# Editing a minibinder against a Sanguibacter protein

The target was an AMP-dependent synthetase/ligase domain-containing protein from Sanguibacter.

Target sequence: MTAHPARRDQRRVPLPVSWTLLVHRARLLASYLDRSGVRPGDRVAIDMPAGPALTALTYACWQSGMTVVVSDPSLTTGQRIDAFSRAEPTALVSTSPGLRASRSISSVRVRVAAEPLTVVARAVLHSGWDERELSRGRLTDGSTPRDVPAEAAVVVGQDADGQPSSTSYSQSELVTLASV

Starting minibinder: DDDDEEDEELAEEMEELLQKLDNTTSKEEIKKIYKKFKELKKKYPKSDLNDVLDEMMYISIFYFLVVQ

Structure prediction before any mutation:
Amino acid sequence: MTAHPARRDQRRVPLPVSWTLLVHRARLLASYLDRSGVRPGDRVAIDMPAGPALTALTYACWQSGMTVVVSDPSLTTGQRIDAFSRAEPTALVSTSPGLRASRSISSVRVRVAAEPLTVVARAVLHSGWDERELSRGRLTDGSTPRDVPAEAAVVVGQDADGQPSSTSYSQSELVTLASV
Amino acid sequence: DDDDEEDEELAEEMEELLQKLDNTTSKEEIKKIYKKFKELKKKYPKSDLNDVLDEMMYISIFYFLVVQ
Repeated sequence: MTAHPARRDQRRVPLPVSWTLLVHRARLLASYLDRSGVRPGDRVAIDMPAGPALTALTYACWQSGMTVVVSDPSLTTGQRIDAFSRAEPTALVSTSPGLRASRSISSVRVRVAAEPLTVVARAVLHSGWDERELSRGRLTDGSTPRDVPAEAAVVVGQDADGQPSSTSYSQSELVTLASV
Repeated sequence: DDDDEEDEELAEEMEELLQKLDNTTSKEEIKKIYKKFKELKKKYPKSDLNDVLDEMMYISIFYFLVVQ
């Protein structure tokens, strides 16, 4: 047989184009976070609009065992800074210049501009990618089981008294949201 | 090999779902997207892409928390 057939990648279901881009972005983000010292169980605060960048970053975080922290979209920049700071994230990825520049979130050791395409482009130019792993949608070597974080997502906001608040969700708790 | 007709159908459905997720603005549409991911997994239970589909299924419902 064509043991490792000239078309072994053809025999596996290839990711569609947009999904290949998603996984590629996620792999580079995961690698960047790992090299920066973000570890499984750490919290990554993400301040960006819904869309492909948020999807890629969330994928990267969960595949790396990291908790995603997002804010209630109704918060002002100052409210977001306060709410995020109480969540004590290790990393911050933001499209907001004011939030990115803030020093009030003292737990943050890793600050990333939230243009994942720019980050992806720079990292691709300087990295060797395993195209087979990218095709399979894996962000690690595949030999290490990846547990979903116990806290998959944390939403920071304000309570009725205007004080910062947060609500944690496991993945199973997220699934119950779909039941409603 | 020529099981590839099934693979092409899977790829088309996956592209459609990701495009919808990238453009969603409502919780009701997110519910529909989540259900379609679940159906897609059932339709292709042995696909090498099940890990990616699982993760995206959870991400789609996570969008409940970030869209108004």

Every structure and binding outcome here was computed, and nothing was measured.

## E15D/E28K/D48P

The first candidate carried E15D/E28K/D48P. In the binder, E15 on helix 1 had touched target P16 and hydrogen-bonded to V17 and S18. E28 on helix 2 had no steady partner, and loop residue D48 had a salt bridge to target R12.

This variant would presumably bind far more weakly than the parent sequence, here the starting design. D15 kept the bonds to target S18 but lost V17, and the salt bridge vanished. Proline may also have distorted the loop, though no edit was isolated.

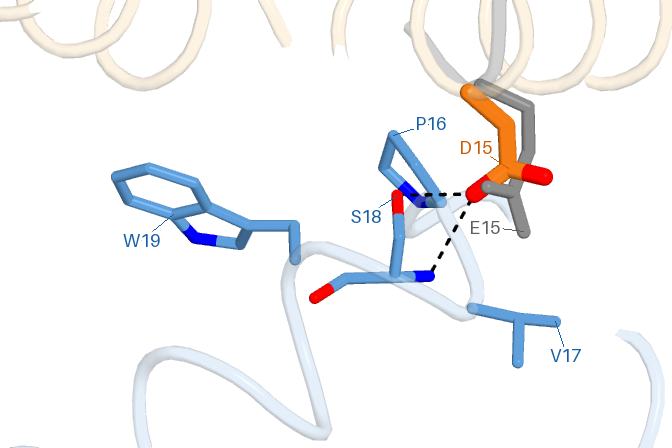
E15D is shown with the old side chain in gray, the new in orange, and target P16, V17, S18 and W19 in blue. Only one of the repeated predictions is pictured each time, with dashes for its possible hydrogen bonds; the text follows the consensus of the predictions, so the two can differ.

## E15D/L18F/E55K

Next, E15D returned alongside L18F and E55K. Binder L18, on helix 1, had rested against target S18, W19 and L22, and binder E55, on helix 3, against target Y59 and W62.

When binding was assessed, the prediction was weaker than for the parent sequence. F18 kept the same partners, K55 traded target W62 for Q63 and the R146 backbone, and the binder shifted. The charge reversal may have encouraged that move.

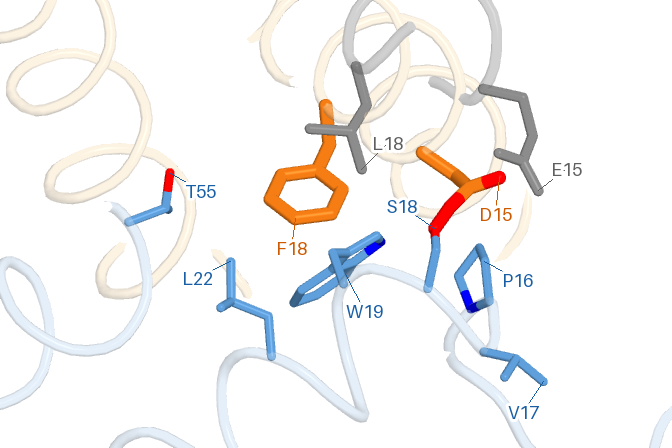
E15D and L18F appear near target S18, W19 and L22.

## E15D/I59L/I61G

This candidate joined E15D to I59L and I61G on helix 3. Binder I59 had contacted target T55, T58, Y59 and W62, while I61 had met target L174 and A178.

In silico, affinity improved over the parent sequence, and all three edits were carried forward. D15 held its bonds to target V17 and S18, L59 touched target T55 and W62, and G61 made only glancing contact. Removing bulk at 61 perhaps let the helices settle closer, since binder Y34 gained packing against target V175 and S179.

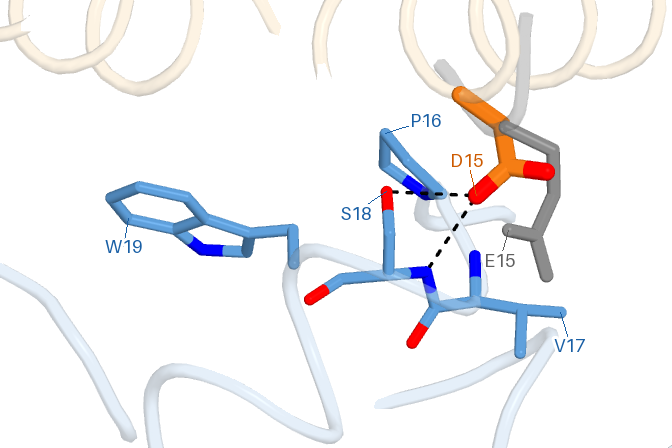
E15D is drawn beside target P16 through W19.

## Q19E/Y34V/F64M

Q19E/Y34V/F64M put an edit in each binder helix. Q19 had grazed target S18, Y34 had lain against target V175, A178 and S179, and F64 had touched target L177.

Computed scoring placed this candidate above the parent sequence, which it then replaced. E19 had no steady contact, V34 kept target A178, and M64 reached both L177 and A178. Binder K38 gained a hydrogen bond to target S179. Slimmer side chains may have suited this target helix better than aromatic rings, but the credit belonged to the set.

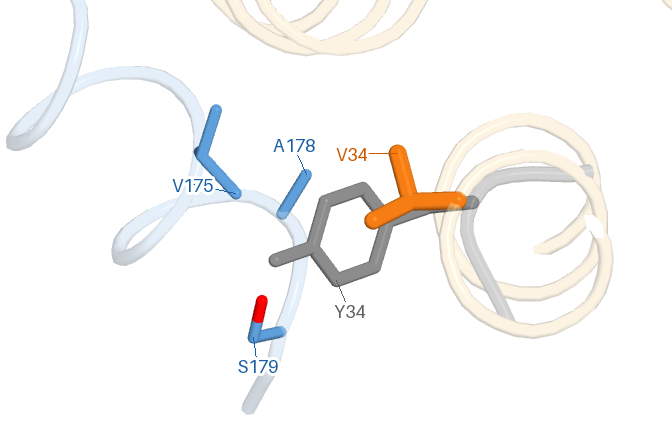
Y34V is shown with target V175, A178 and S179.

## M14L/D22L/Y58L

Then came three leucines, M14L/D22L/Y58L. On binder helix 1, M14 had touched target P16, and D22 had met target G51 and P52 while hydrogen-bonding to T55. On helix 3, Y58 had contacted target W62, Q171 and V175.

Weaker binding than the parent sequence's was expected here. L14 still touched target P16, the leucine at 22 could not keep the hydrogen bond, and L58 added target L174. Packing lost elsewhere, on target L15, W19 and A178, may have contributed.

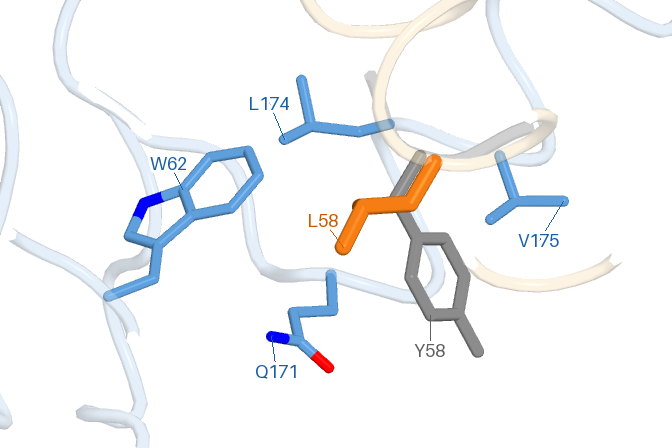
Y58L appears among target W62, Q171, L174 and V175.

## A11W/V34L/G61W

A11W/V34L/G61W enlarged three binder residues. A11, on helix 1, had touched target P16, V34 had touched target A178, and G61 had skimmed target L174, V175 and A178.

Assessed for binding, the modelled variant held less strongly than the parent sequence. W11 bonded to the backbone of target P14 and L15, and W61 reached target Y169, L174, L177 and A178. However, L34 nearly lost target A178, and binder D22 lost its bond to target T55. The added bulk may have unsettled the existing fit.

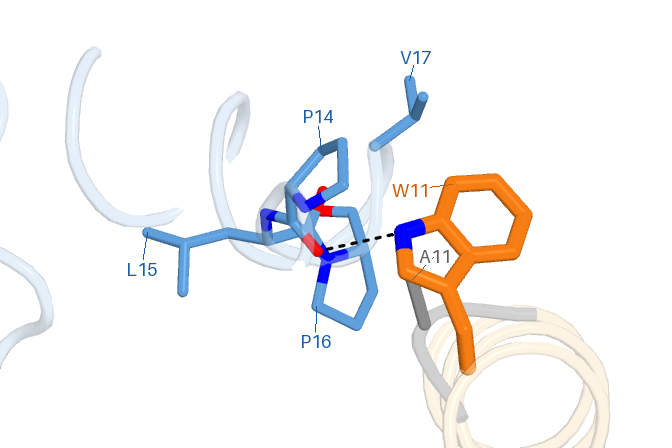
A11W is drawn alongside target P14 through V17.

## D4G/A11R/E55A

The next edits were D4G/A11R/E55A. Binder D4, early in helix 1, had brushed target R12. A11 had sat on target P16, and E55 on target W19 and Y59.

Computed affinity was about on par with the parent sequence, which stayed in place. G4 had no lasting contact, R11 spread over target P14 through P16, and A55 kept target W19. Apparently position 55 could do without its negative charge.

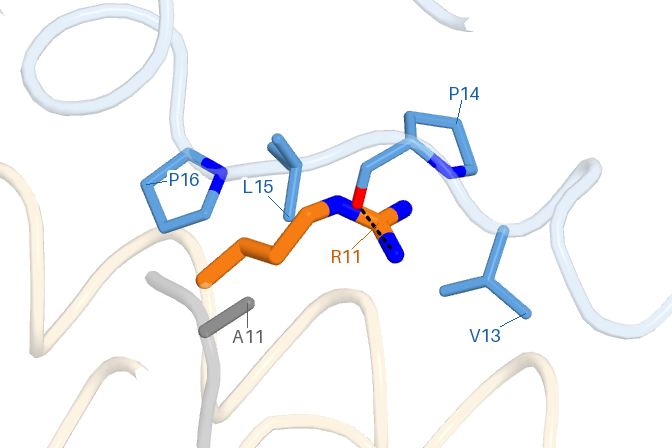
A11R is shown beside target V13 through P16.

## L18F/D22L/Y58L

Here L18F accompanied D22L and Y58L. Binder L18 had touched target S18 and W19, D22 had bonded to target T55, and Y58 had leaned on target W62, Q171 and V175.

Scoring put predicted binding roughly level with the parent sequence, which was retained. F18 added target L22, L58 added target L174, and the leucine at 22 rested on target T55. Comparison with M14L/D22L/Y58L suggested that either M14L had been costly or L18F compensated for the shared edits.

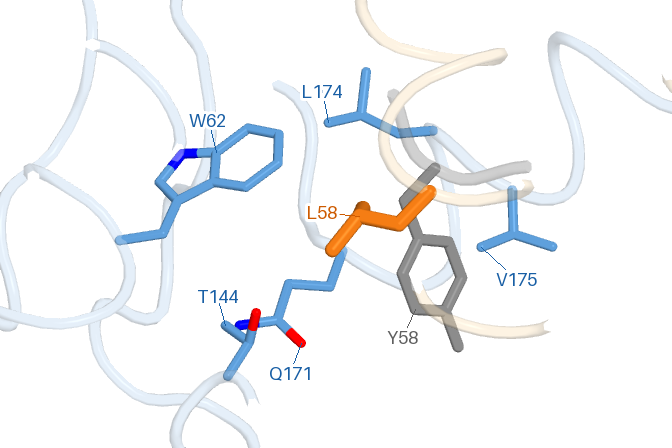
Y58L appears with target W62, Q171, L174 and V175.

## D4E/Y63S/M64V

This candidate carried D4E/Y63S/M64V. Binder D4 had only grazed target R12. On helix 3, Y63 had touched target A50 and hydrogen-bonded to G51 and T55, while M64 had covered target L177 and A178.

The variant would presumably bind about as well as the parent sequence, and it was not adopted. E4 found no steady partner, S63 scarcely reached target T55, and V64 kept both contacts. The tyrosine's bonds seemed dispensable, perhaps offset by new packing from binder L65 and V66.

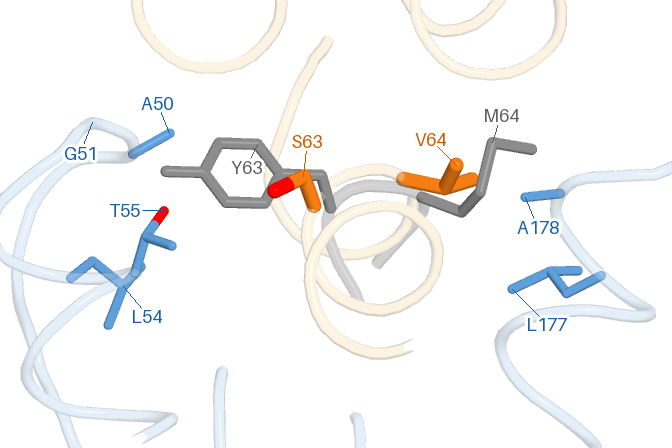
M64V and Y63S are drawn with target A50, G51, T55, L177 and A178.

## A11L/M57H/L59M

In A11L/M57H/L59M, the old binder A11 had touched target P16, and M57, on helix 3, had brushed target V175. L59 had nestled among target W19, T55, T58, Y59 and W62.

On assessment, predicted binding fell short of the parent sequence. L11 covered target P14 through P16, H57 hydrogen-bonded to target V175 and S179, and M59 lost target W19. Binder K38 also lost its bond to target S179, so histidine may merely have displaced an existing partner.

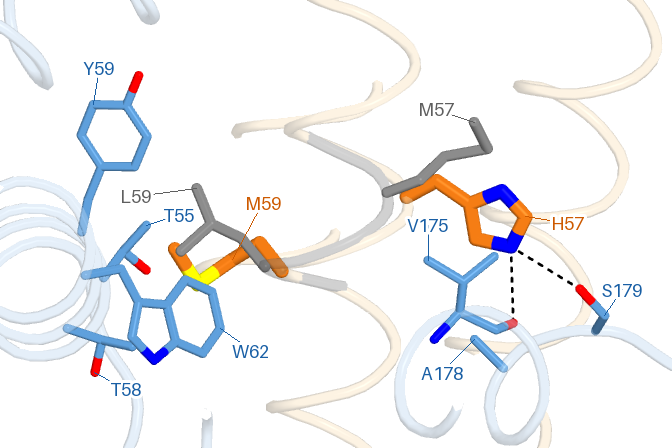
L59M and M57H appear with target T55, Y59, W62, V175 and S179.

## M14W/Y58I/Q68K

Next was M14W/Y58I/Q68K. Binder M14 had met target P16, Y58 had met target W62, Q171 and V175, and the terminal Q68 had bonded to the backbone of target P73.

In silico, affinity declined sharply relative to the parent sequence. W14 gained no partners, I58 exchanged target V175 for L174, and K68 touched target P73 without the bond. A bulky ring at 14 or a beta-branched residue in helix 3 could have disturbed the fit, as binder L59 lost target W19 and T58.

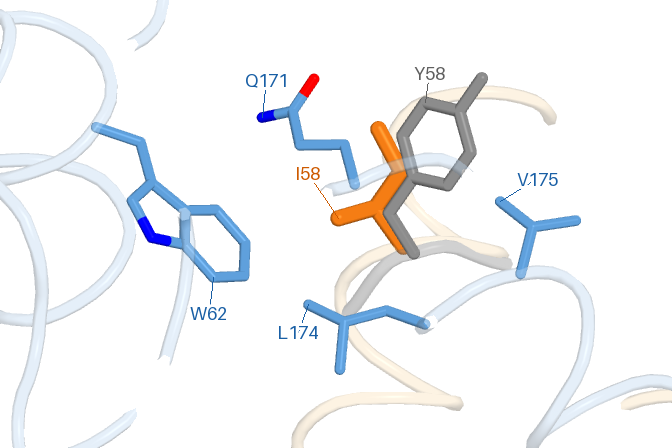
Y58I is shown among target W62, Q171, L174 and V175.

## T24R/M56R/V66L

T24R/M56R/V66L changed a binder loop and helix 3. T24 had skimmed target A50, M56 had lain on target P16 and W19, and V66 had touched target V70.

Computed scoring placed this candidate far below the parent sequence. Neither arginine made steady contact, and L66 touched the target only lightly. The binder moved, with helix 1 losing its packing on target P16. A charge facing the nonpolar surface of target W19 was a plausible cause, although it was not tested alone.

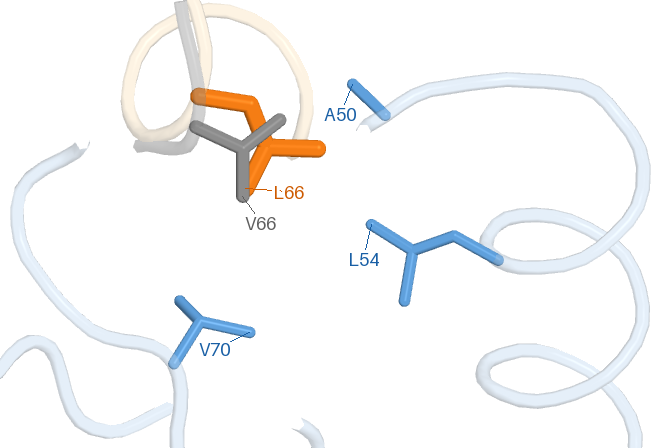
V66L is drawn near target A50, L54 and V70.

## D4A/D22E/Y58F

Then came D4A/D22E/Y58F. Binder D4 had brushed target R12, D22 had bonded to target T55, and Y58 had contacted target W62, Q171 and V175.

Expected binding was about equal to the parent sequence, which was kept. A4 grazed target R11, E22 preserved the hydrogen bond, and F58 retained the tyrosine's partners. The hydroxyl at 58 therefore seemed to add little.

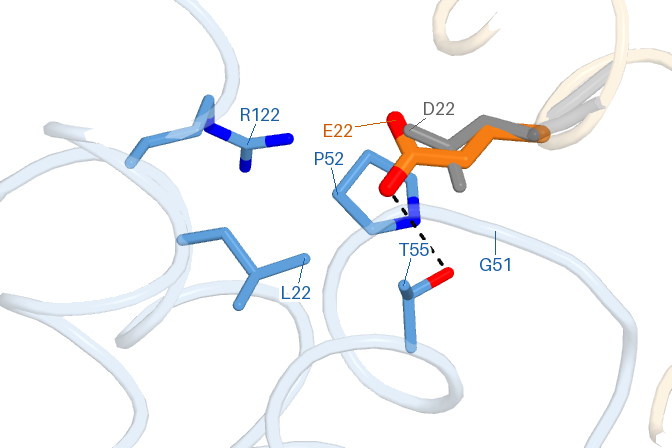
D22E appears beside target G51, P52 and T55.

## A11L/L18M/M56L

A11L/L18M/M56L exchanged nonpolar binder residues. A11 had touched target P16, L18 target S18 and W19, and M56 target P16 and W19.

Assessed against the target, this variant was predicted to bind about as strongly as the parent sequence and did not replace it. L11 added target P14 and L15, M18 added target L22, and L56 kept only W19. Those gains may have been balanced by packing lost at binder L49 and L59.

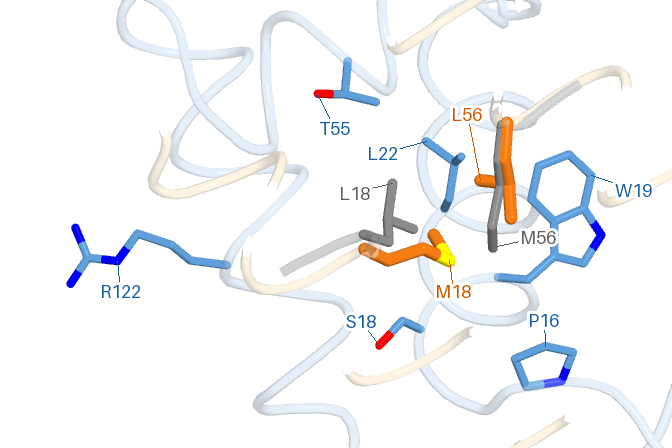
L18M and M56L are shown around target P16, S18, W19 and L22.

## L18F/M56Q/Q68P

This candidate carried L18F/M56Q/Q68P. Binder L18 and M56 had both rested on target W19, and Q68 had hydrogen-bonded to target P73.

Modelled affinity roughly matched the parent sequence, which again stayed. F18 added target L22, Q56 remained on target W19, and P68 only skimmed target P73. Neutral glutamine apparently could stand in for methionine, and the terminal bond seemed unnecessary in this combination.

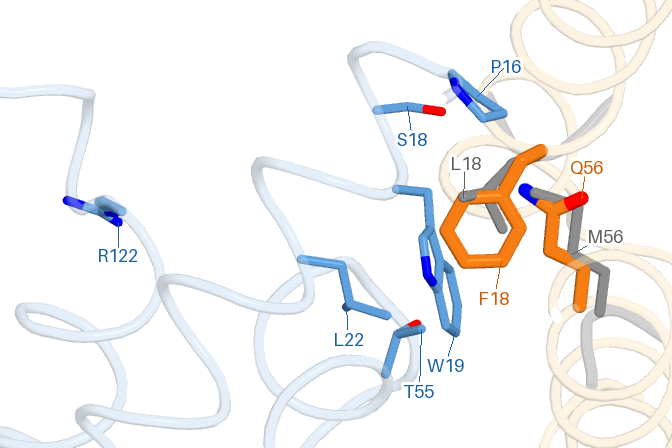
L18F and M56Q are drawn with target P16, S18, W19 and L22.

## D4F/M56Q/G61N

D4F/M56Q/G61N gave the glutamine different company. Binder D4 had grazed target R12, M56 had covered target P16 and W19, and G61 had lightly met target L174, V175 and A178.

Scoring put predicted binding below the parent sequence. F4 reached target P14, Q56 kept target W19, and N61 bonded to the backbone of target L177 and A178. Since M56Q had been tolerated earlier, suspicion fell on the other edits, and crowding at 61 would also fit the G61W candidate.

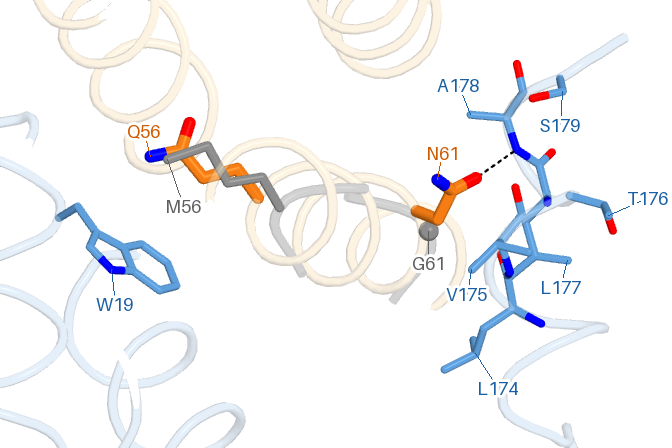
G61N and M56Q appear with target W19 and L174 through S179.

## E15D/Q19E/Y34V/I59L/I61G/F64M

The best predicted design overall combined E15D/I59L/I61G with Q19E/Y34V/F64M. It ranked above the start, and its interface was modelled with confidence.

Final sequence: DDDDEEDEELAEEMDELLEKLDNTTSKEEIKKIVKKFKELKKKYPKSDLNDVLDEMMYLSGFYMLVVQ

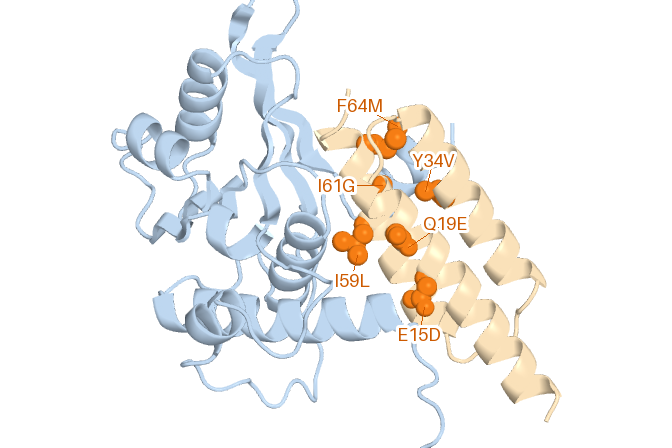
The whole complex shows the target in pale blue and the binder in pale orange, with side chains changed from the start as orange spheres.

The predictions favored a largely nonpolar binder helix 3, with V52 and M56 on target W19, and Y58, L59 and F62 around target W62. Binder M64 covered target L177 and A178, while L65 reached target V70, V155, Y169 and L174. V52, F62 and L65 were never edited, so their importance rested on contacts alone. On helix 1, the favored design kept M14 against target P16 and an acidic residue at 15 bonded to the target V17 and S18 backbone. Near target A178, it used small binder residues, valine at 34 and glycine at 61.

Binder positions 11, 18, 22, 58 and 63 tolerated some variation, and 56 accepted uncharged leucine or glutamine. The predictions disfavored candidates with positive charge at 55 or 56, proline at 48, a replacement for M14, M57H paired with L59M, or a side chain restored at 61. Each of those lessons came from combined edits, and new contacts alone did not ensure better predicted binding.